A glutamate on a helix near the C terminus was the landmark of this site, with an arginine beside it and a patch of leucine and valine close by. It belonged to D,D-heptose 1,7-bisphosphate phosphatase from an unclassified Candidatus Micrarchaeota organism, and the binder was an antibody Fv. Every structure and change in binding described here was computed, and none was measured.

The target sequence was: MKKKAVFLDRDGVINEYNEGYVKNVGEFRFIEGALEGMKVLHDAGFLLFIISNQAGVAKGRVRHEDLEGIGRHMEVELGKKGVEIKKTYYCTHSREENCNCRKPKTRFLLEAAEEFGISLQDSWVVGDNTSDIKMGKDAGCKTVLVKTGLGGRDGNFNVNADFVCEDLLEAAGRIVERSAD

The starting design was: VH: DVQLQESGPSLVKPSQTLSLTCSVTGDSVLNHTLSWIRKFPGNRLEYMGYVLDDGKINYNPSLKSRISITRDTSKNQYYLDLNSVTTEDTATYYCANTLRGYWGQGTLVTVSA VL: DIVLTQSPATLSVTPGNSVSLSCRASQSVGLMLHWYQQKSHESPRLLIKFGAVRVSGIPSRFSGSGSGTDFTLSINSVETEDFGMYFCQQFNNSPRTFGGGTKLEIK

The two are predicted to dock like this:
């Protein structure tokens, strides 16, 4: 039996983001409603994944150990609500490295689907960046653009999400409504 | 800014069909889940049904034999039909996107002979 | 149908005091519960979404807590504009249902 998932961008969806780098736990702040949104999705039976481009690591602006610290912090806070992130995928390459994993490339989605038995057509991508929406569409997922963070204003790709929502909490409500056949 | 407004008759005779329109401005109906909700005298609220952004409809089972919710995407409107009304259908009727907290101002419909 | 039981039915309070309004669901609704305020001759106003998240523009004296079957709306230091009806509403199960309401009135 194939599972359903929500693939979340981190910056601008889960945590506050202003085009700079979130360098460590001290700079990390949850967006209001984000934890509640993740709990709504988790309780509705979605596996939760994070897929995030973290080019700041390649550029020397973010240390690997601090990126891992942010991940542990998120797991602790979500664990208090009984919520699990199944796996986090970071692309730590710069754009110039032309890697095989930087969004909008779909490698991490396909890896998660294979490893965890996920039906991508029953799964969602939530992002604040047009690269997230393109990744989701190319992989056959449904897509939500949130107005937090960049709000799709990056302009990198000409794509339309299935939903445009104010934040992750609204996105969670819409996803659950649409999935309650 | 999204705005919802109900329109239709304020008086309907028993056994007739109550028909209401919800007009949406500031966004497309395709971007919303739209609900019909009524408030009876005595402050009891009833969720009548809703239509999802993709057109899928959910009706309150207590009304399922009498209710129809439809939409016209070209007019950016939703419609409520309630057949075979009785005086117990007297209420203020609202259209709303309850997830986002948008409500019309409501329209009182009185069912009387 | 999920029955939402609100208590008390009427709550009399002197402005400046704090109150708690209860909403109890007949079965778990998770976090899928909203709180509304409705004043006379007005449309319902969404106060708290998903049990605890205050809507933008709602005063910080309003807060929500709870999950599953037991939910609380708290109003710290009630102001005169807060008097009116308060409803909880679940959207976990079809049909979506409202509680019977709590009337908040001046003591």
């Amino acid at each position: 039996m194939k599972k359903k998932a929500v693939f979340l961008d981190r910056d601008g969806v889960i945590n506050e983001y202003n085009e700079g780098y979130v360098k460590n736990v001290g700079e990390f702040r949850f967006i209001e409603g984000a934890l509640e949104g993740m709990k709504v999705l988790h309780d509705a039976g979605f596996l939760l994944f994070i897929i995030s481009n973290q080019a700041g690591v390649a550029k020397g602006r973010v240390r690997h150990e601090d990126l891992e610290g942010i991940g542990r912090h998120m797991e602790v806070e979500l664990g208090k609500k009984g919520v699990e992130i199944k796996k986090t995928y970071y692309c730590t390459h710069s754009r110039e490295e032309n890697c095989n994993c930087r969004k909008p490339k779909t490698r991490f989605l396909l890896e998660a689907a294979e490893e965890f038995g996920i039906s991508l057509q029953d799964s969602w991508v939530v992002g604040d960046n047009t690269s997230d929406i393109k990744m989701g569409k190319d992989a056959g997922c449904k897509t939500v653009l949130v107005k937090t963070g960049l709000g799709g204003r990056d302009g990198n790709f000409n794509v339309n999400a299935d939903f445009v929502c104010e934040d992750l909490l609204e996105a969670a409500g819409r996803i659950v409504e649409r999935s309650a056949d | 800014d999204v705005q919802l407004q109900e329109s239709g008759p304020s008086l309907v005779k028993p056994s007739q069909t109550l028909s209401l329109t919800c007009s949406v401005t500031g966004d497309s109906v395709l971007n919303h889940t739209l609900s019909w909700i009524r408030k009876f005298p005595g402050n009891r609220l009833e969720y009548m049904g809703y239509v999802l952004d993709d057109g899928k409809i959910n009706y309150n089972p207590s009304l399922k034999s009498r209710i129809s919710i439809t939409r016209d995407t070209s007019k950016n409107q939703y419609y409520l039909d309630l057949n075979s009304v009785t005086t117990e259908d007297t209420a203020t009727y609202y259209c709303a996107n309850t997830l986002r907290g948008y409500w019309g101002q409501g329209t009182l419909v009185t069912v009387s002979a | 149908d999920i029955v939402l039981t609100q208590s008390p039915a009427t709550l009399s309070v002197t402005p400046g005091n704090s109150v708690s309004l209860s909403c109890r669901a007949s079965q778990s609704v998770g976090l899928m519960l909203h709180w509304y305020q409705q004043k006379s001759h007005e449309s319902p106003r969404l106060l708290i979404k998903f049990g605890a998240v205050r809507v933008s523009g709602i005063p910080s004296r309003f807060s929500g807590s709870g999950s599953g079957t037991d939910f609380t709306l708290s109003i710290n230091s009630v102001e005169t504009e807060d008097f009116g009806m308060y409803f909880c509403q679940q959207f976990n199960n079809s049909p979506r249902t409202f509680g019977g309401g709590t009337k908040l009135e001046i003591k």

Numbering runs sequentially along each chain. H: and L: mark the antibody's heavy and light chains, and residues without a prefix belong to the target, including that glutamate, Glu177. Each round was compared with the parent, the best design up to then.

We began with H:p.Leu99Lys/L:p.Val53Ile. H:Leu99, in CDR-H3, rested against Gly173 and Arg174, while L:Val53, in CDR-L2, touched Gly33, Glu36 and Leu169. Predicted binding was sharply reduced, and no reliable pose emerged. A lysine beside Arg174 may have been repelled, though the larger isoleucine could also have contributed.

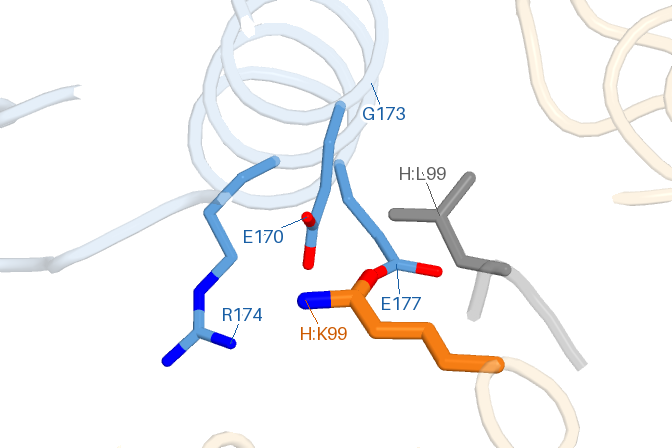
H:p.Leu99Lys is shown near Gly173 and Arg174, with the old side chain gray, the new one orange and target residues blue. The close-ups each come from a single predicted structure, whose polar contacts are dashed; the text goes by what most predictions agree on, which may be fewer bonds.

Round two tried H:p.Thr33Lys/L:p.Arg54Met. H:Thr33, in CDR-H1, lay against Glu177 and hydrogen-bonded to it, whereas L:Arg54 only grazed Glu32. The pair greatly reduced predicted binding and left the pose uncertain. Lysine complements glutamate in charge, but perhaps it was too long to replace a small hydroxyl at close range.

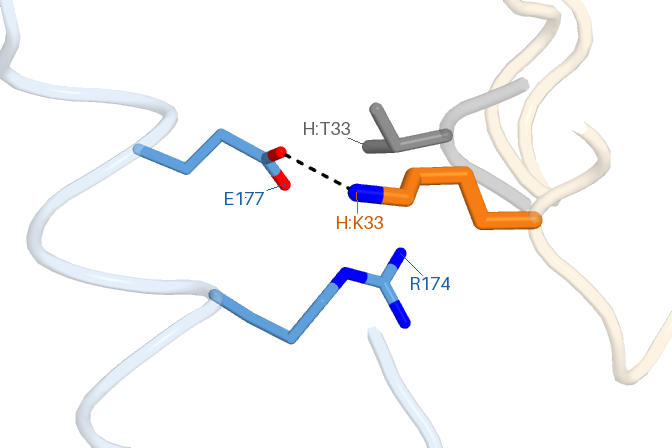
H:p.Thr33Lys is shown with Arg174 and Glu177.

Next came H:p.Thr33Phe/H:p.Asp53Tyr. Besides the threonine at Glu177, this replaced a CDR-H2 aspartate that touched Phe163 and formed salt bridges with Arg174 and Arg178. Again predicted binding was much reduced, without a dependable pose. Neutral rings probably made poor replacements for compact polar groups among these charges.

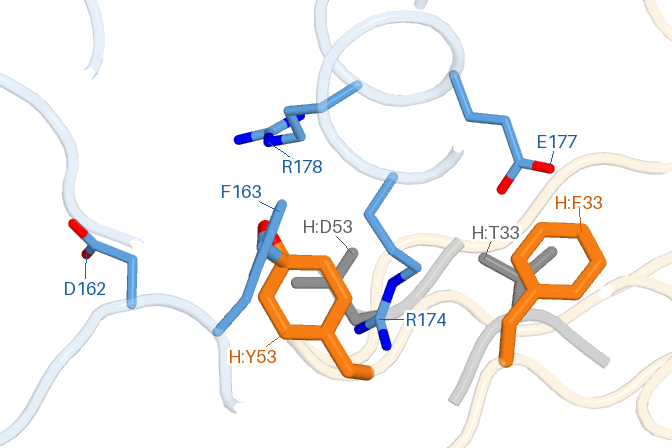
H:p.Thr33Phe/H:p.Asp53Tyr is shown among Phe163, Arg174, Glu177 and Arg178.

In round four, H:p.Asn58Lys/L:p.Met32Arg changed an asparagine with no lasting target contact and a CDR-L1 methionine lying on Val40 and Val176. Predicted binding improved, and this became the parent. L:Arg32 still leaned on Val176, and H:Lys58 brushed Ala180 and Asp181. Added positive charge may have suited the acidic residues around the site, although neither substitution was tested alone.

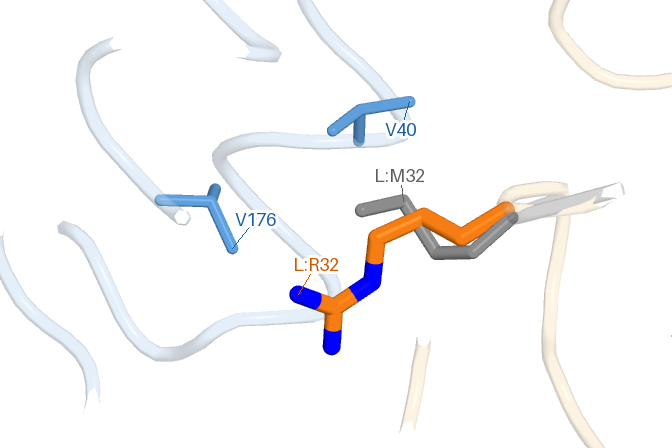
L:p.Met32Arg is shown beside Val40 and Val176.

L:p.Gly30Asn/L:p.Asn93Gly followed, at CDR-L1 and CDR-L3 positions that made no regular contact with the target. With predicted binding improved, both were kept. L:Asn30 now reached Asp43, while L:Gly93 remained out of contact. A polar side chain where there had been none plausibly extended the edge of the interface.

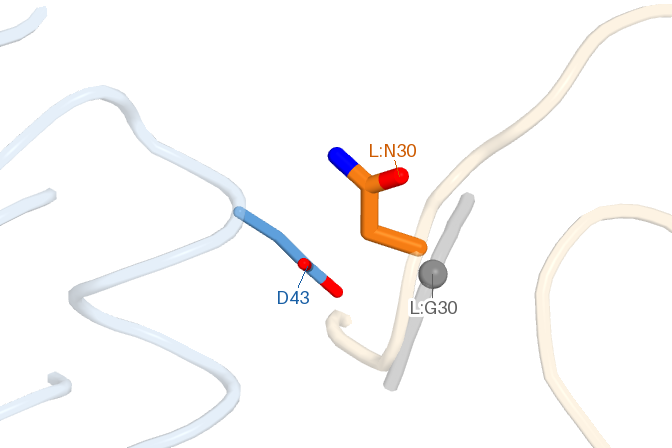
L:p.Gly30Asn is shown next to Asp43.

Round six combined H:p.Thr33His/H:p.Leu52Tyr/L:p.Arg32Tyr/L:p.Val53Tyr. The two heavy-chain residues sat against Glu177, L:Arg32 against Val176, and L:Val53 against Glu36 and Leu169. Predicted binding was severely reduced, and the complex could not be placed with confidence. So many new rings may have crowded the interface.

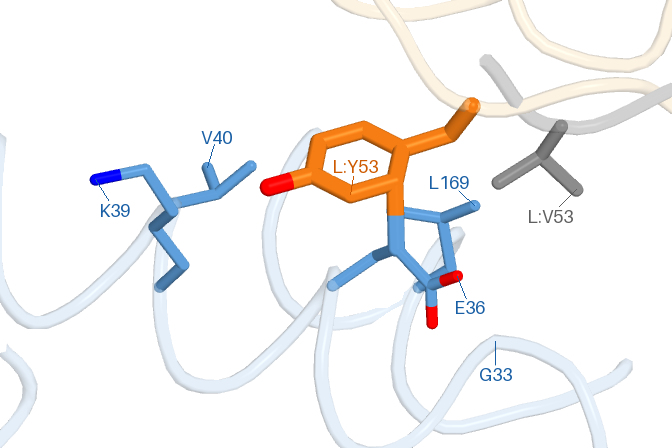
L:p.Val53Tyr is shown near Gly33, Glu36 and Leu169.

Then came H:p.Asp54Ser/L:p.Arg32Lys/L:p.Phe50Gln/L:p.Arg96Leu. H:Asp54 had a salt bridge with Arg178, and L:Arg96 with Glu177. L:Arg32 touched Val176, and L:Phe50 covered Val40, Leu169 and Gly173. The result was a large reduction in predicted binding, with no trustworthy pose. Removing charge pairs while putting a polar amide on the hydrophobic patch offered several possible causes.

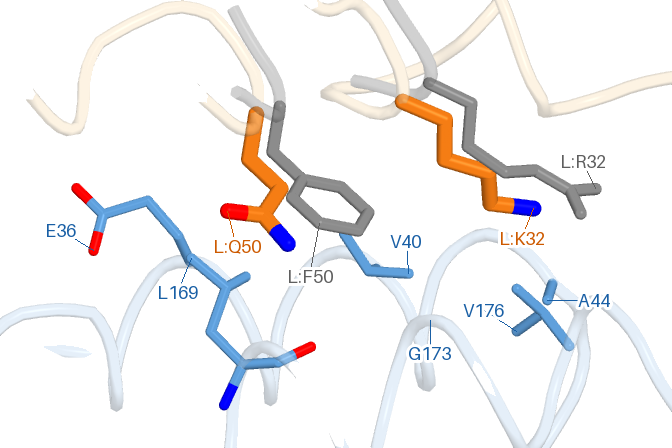
L:p.Arg32Lys/L:p.Phe50Gln is shown near Val40, Leu169 and Val176, with the variant laid onto the parent's pose.

Round eight, H:p.His32Gln/L:p.Ala52Thr, altered CDR-H1 and CDR-L2 residues that had no persistent contacts. It improved predicted binding and supplied the next parent. H:Gln32 just reached Arg174, and L:Thr52 just reached Glu36. Neutral polar groups can suit such charged neighbors, but contacts this faint explained little.

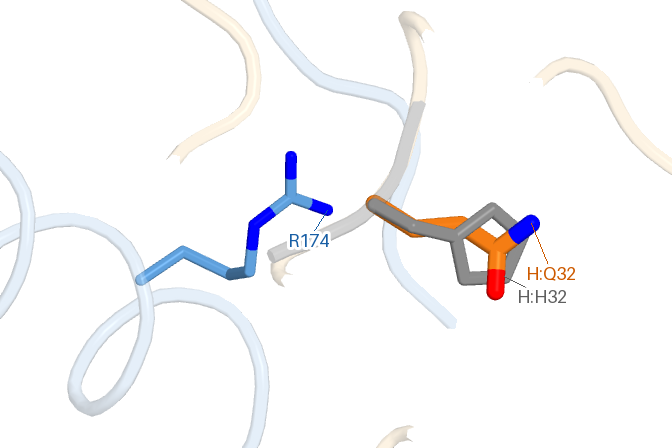
H:p.His32Gln is shown beside Arg174.

In H:p.Asp53Val/H:p.Lys58Ile/H:p.Arg100Asn/L:p.Phe50Leu, the aspartate had bridged Arg174 and Arg178, the lysine had skimmed Ala180 and Asp181, and the phenylalanine had covered the hydrophobic patch. H:Arg100 had paired with Glu170 and hydrogen-bonded to the Val164 backbone, despite the like charge of Arg174 nearby. Predicted binding was heavily reduced, and no convincing pose remained. Lost salt bridges were a likely cause, perhaps compounded by leucine covering less surface than the ring.

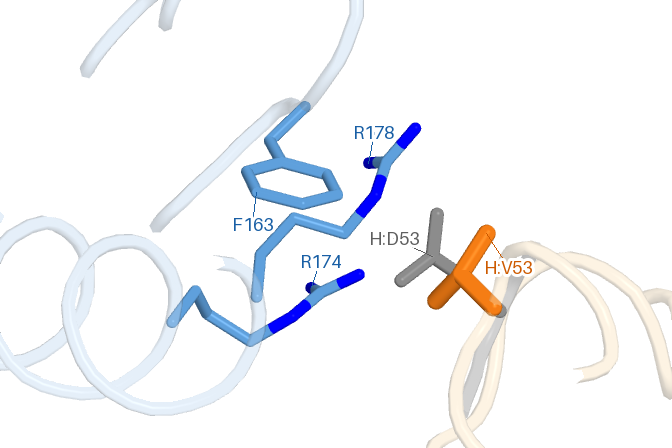
H:p.Asp53Val is shown with Phe163, Arg174 and Arg178, the variant laid onto the parent's pose.

Round ten tested H:p.Thr33Ala/L:p.Leu31Ala, shortening the threonine bonded to Glu177 and a leucine resting on Glu36, Lys39 and Val40. Predicted binding was reduced. The antibody adopted a different pose, with H:Ala33 out of contact and L:Ala31 against Asp43. The lost hydroxyl and hydrocarbon surface may both have helped hold the earlier arrangement.

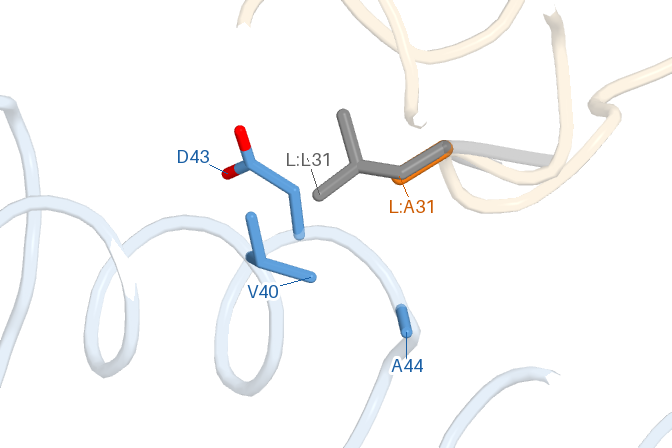
L:p.Leu31Ala is shown near Val40, Asp43 and Ala44, with the old binder laid onto the new pose.

A lone substitution, L:p.Phe91Ser, then replaced a CDR-L3 ring that had no stable contact with the target. Predicted binding improved, and the serine was carried forward. It made no contact either, but L:Thr52 gained a hydrogen bond to Glu36. The effect was presumably indirect, perhaps a settling of neighboring loops.

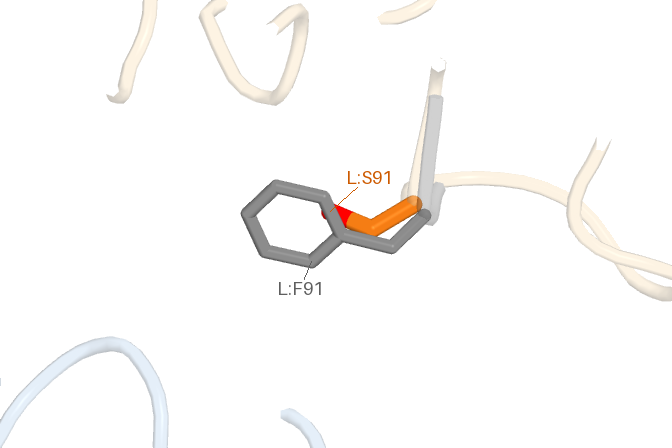
L:p.Phe91Ser is shown, with no target residue close enough to be drawn.

Round twelve introduced H:p.Leu30Lys/H:p.Asn31Leu/H:p.Leu34Trp/H:p.Lys56Arg. H:Leu30 and H:Leu34 were not in regular contact, H:Asn31 made a backbone hydrogen bond to Arg174, and H:Lys56 lay on Asp181. Together they improved predicted binding and were all retained. H:Lys30 and H:Trp34 stayed out of contact, and H:Leu31 preserved the bond, as a main-chain interaction allows. H:Arg56 hydrogen-bonded to the backbone of Arg178 despite their like charges, and H:Gln32 gained a hydrogen bond to Arg174. These additions may explain the gain, but no single substitution could be credited.

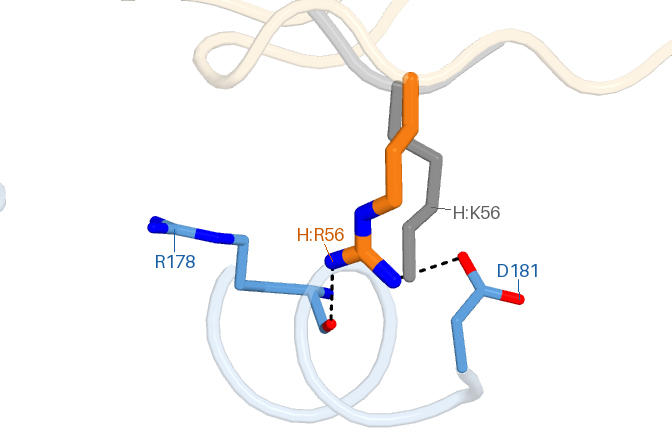
H:p.Lys56Arg is shown with Arg178 and Asp181.

H:p.Leu52Asn, on its own, changed the CDR-H2 leucine lying against Glu177. This reduced predicted binding. The asparagine scarcely reached the glutamate, suggesting that a snug fit against that side chain mattered more here than polarity.

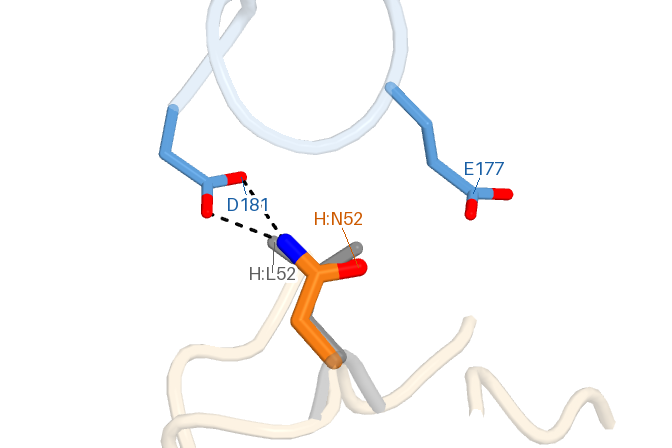
H:p.Leu52Asn is shown near Glu177 and Asp181.

Round fourteen paired H:p.Thr33Lys/L:p.Lys49Met, replacing the threonine at Glu177 and a framework lysine that leaned on Leu169. Predicted binding was drastically reduced, and the pose was unresolved. Methionine should tolerate a leucine neighbor, so suspicion fell on the loss of H:Thr33, although it was never changed alone.

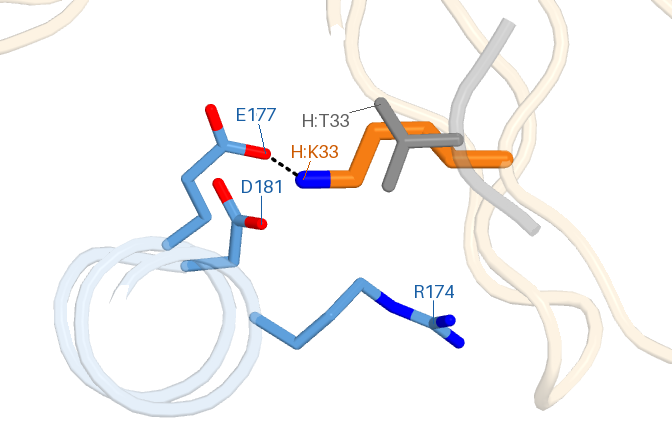
H:p.Thr33Lys is shown with Arg174, Glu177 and Asp181.

Round fifteen brought H:p.Tyr50Arg/H:p.Leu99Asn/H:p.Arg100Tyr/L:p.Asn30Ser. H:Tyr50 had grazed Glu177, H:Leu99 had lain along Glu170, Gly173 and Arg174, H:Arg100 had held Glu170 and the Val164 backbone, and L:Asn30 had touched Asp43. Predicted binding was reduced, so the parent stayed. H:Arg50 formed a salt bridge with Glu177, and hydrogen bonds joined H:Asn99 to Glu177, H:Tyr100 to Glu170 and L:Ser30 to Asp43. However, the Glu170 salt bridge and the Val164 bond disappeared, as did the packing of H:Leu99, H:Leu52 and L:Lys49. The new polar contacts apparently could not repay those losses.

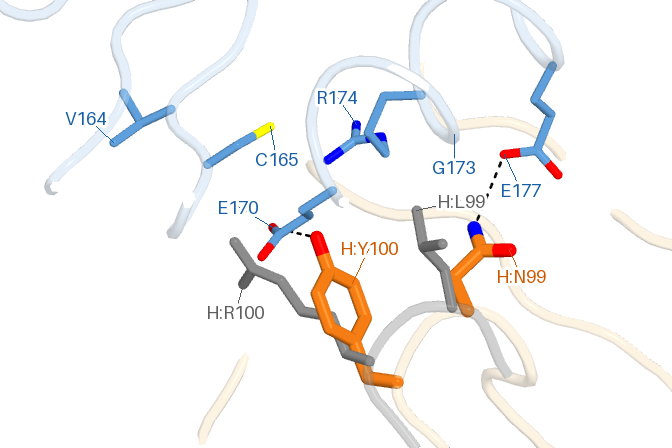
H:p.Leu99Asn/H:p.Arg100Tyr is shown near Val164, Glu170, Arg174 and Glu177.

The best design overall came from round twelve and carried the substitutions of rounds four, five, eight and eleven as well. Its predicted binding was greatly improved over the start, with a confidently modelled interface.

Its sequence was: VH: DVQLQESGPSLVKPSQTLSLTCSVTGDSVKLQTWSWIRKFPGNRLEYMGYVLDDGRIKYNPSLKSRISITRDTSKNQYYLDLNSVTTEDTATYYCANTLRGYWGQGTLVTVSA VL: DIVLTQSPATLSVTPGNSVSLSCRASQSVNLRLHWYQQKSHESPRLLIKFGTVRVSGIPSRFSGSGSGTDFTLSINSVETEDFGMYFCQQSNGSPRTFGGGTKLEIK

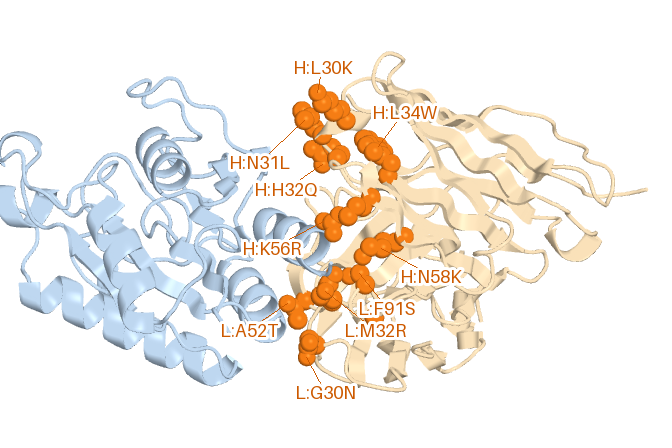
The whole final complex is shown with the target pale blue, the binder pale orange and side chains that differ from the start as orange spheres.

So what did this target want? Around Glu177, the predictions favored a small hydroxyl at H:Thr33, a close-fitting aliphatic side chain at H:Leu52 and a positive partner at L:Arg96. They favored acids at H:Asp53 and H:Asp54 facing Arg178, the former also reaching Arg174, with H:Leu99 along the helix and H:Arg100 paired with Glu170. The Val40 and Leu169 patch suited hydrophobic cover from L:Leu31, L:Phe50 and L:Val53. Most of these preferences were inferred from combined substitutions.

Predicted gains came with polar side chains around that core, such as L:Asn30, L:Arg32, L:Thr52, H:Gln32 and H:Arg56, and with the smaller L:Ser91 away from the target. The predictions argued against replacing H:Thr33, crowding the core with rings, removing its salt bridges or trading close packing for extra polar contacts.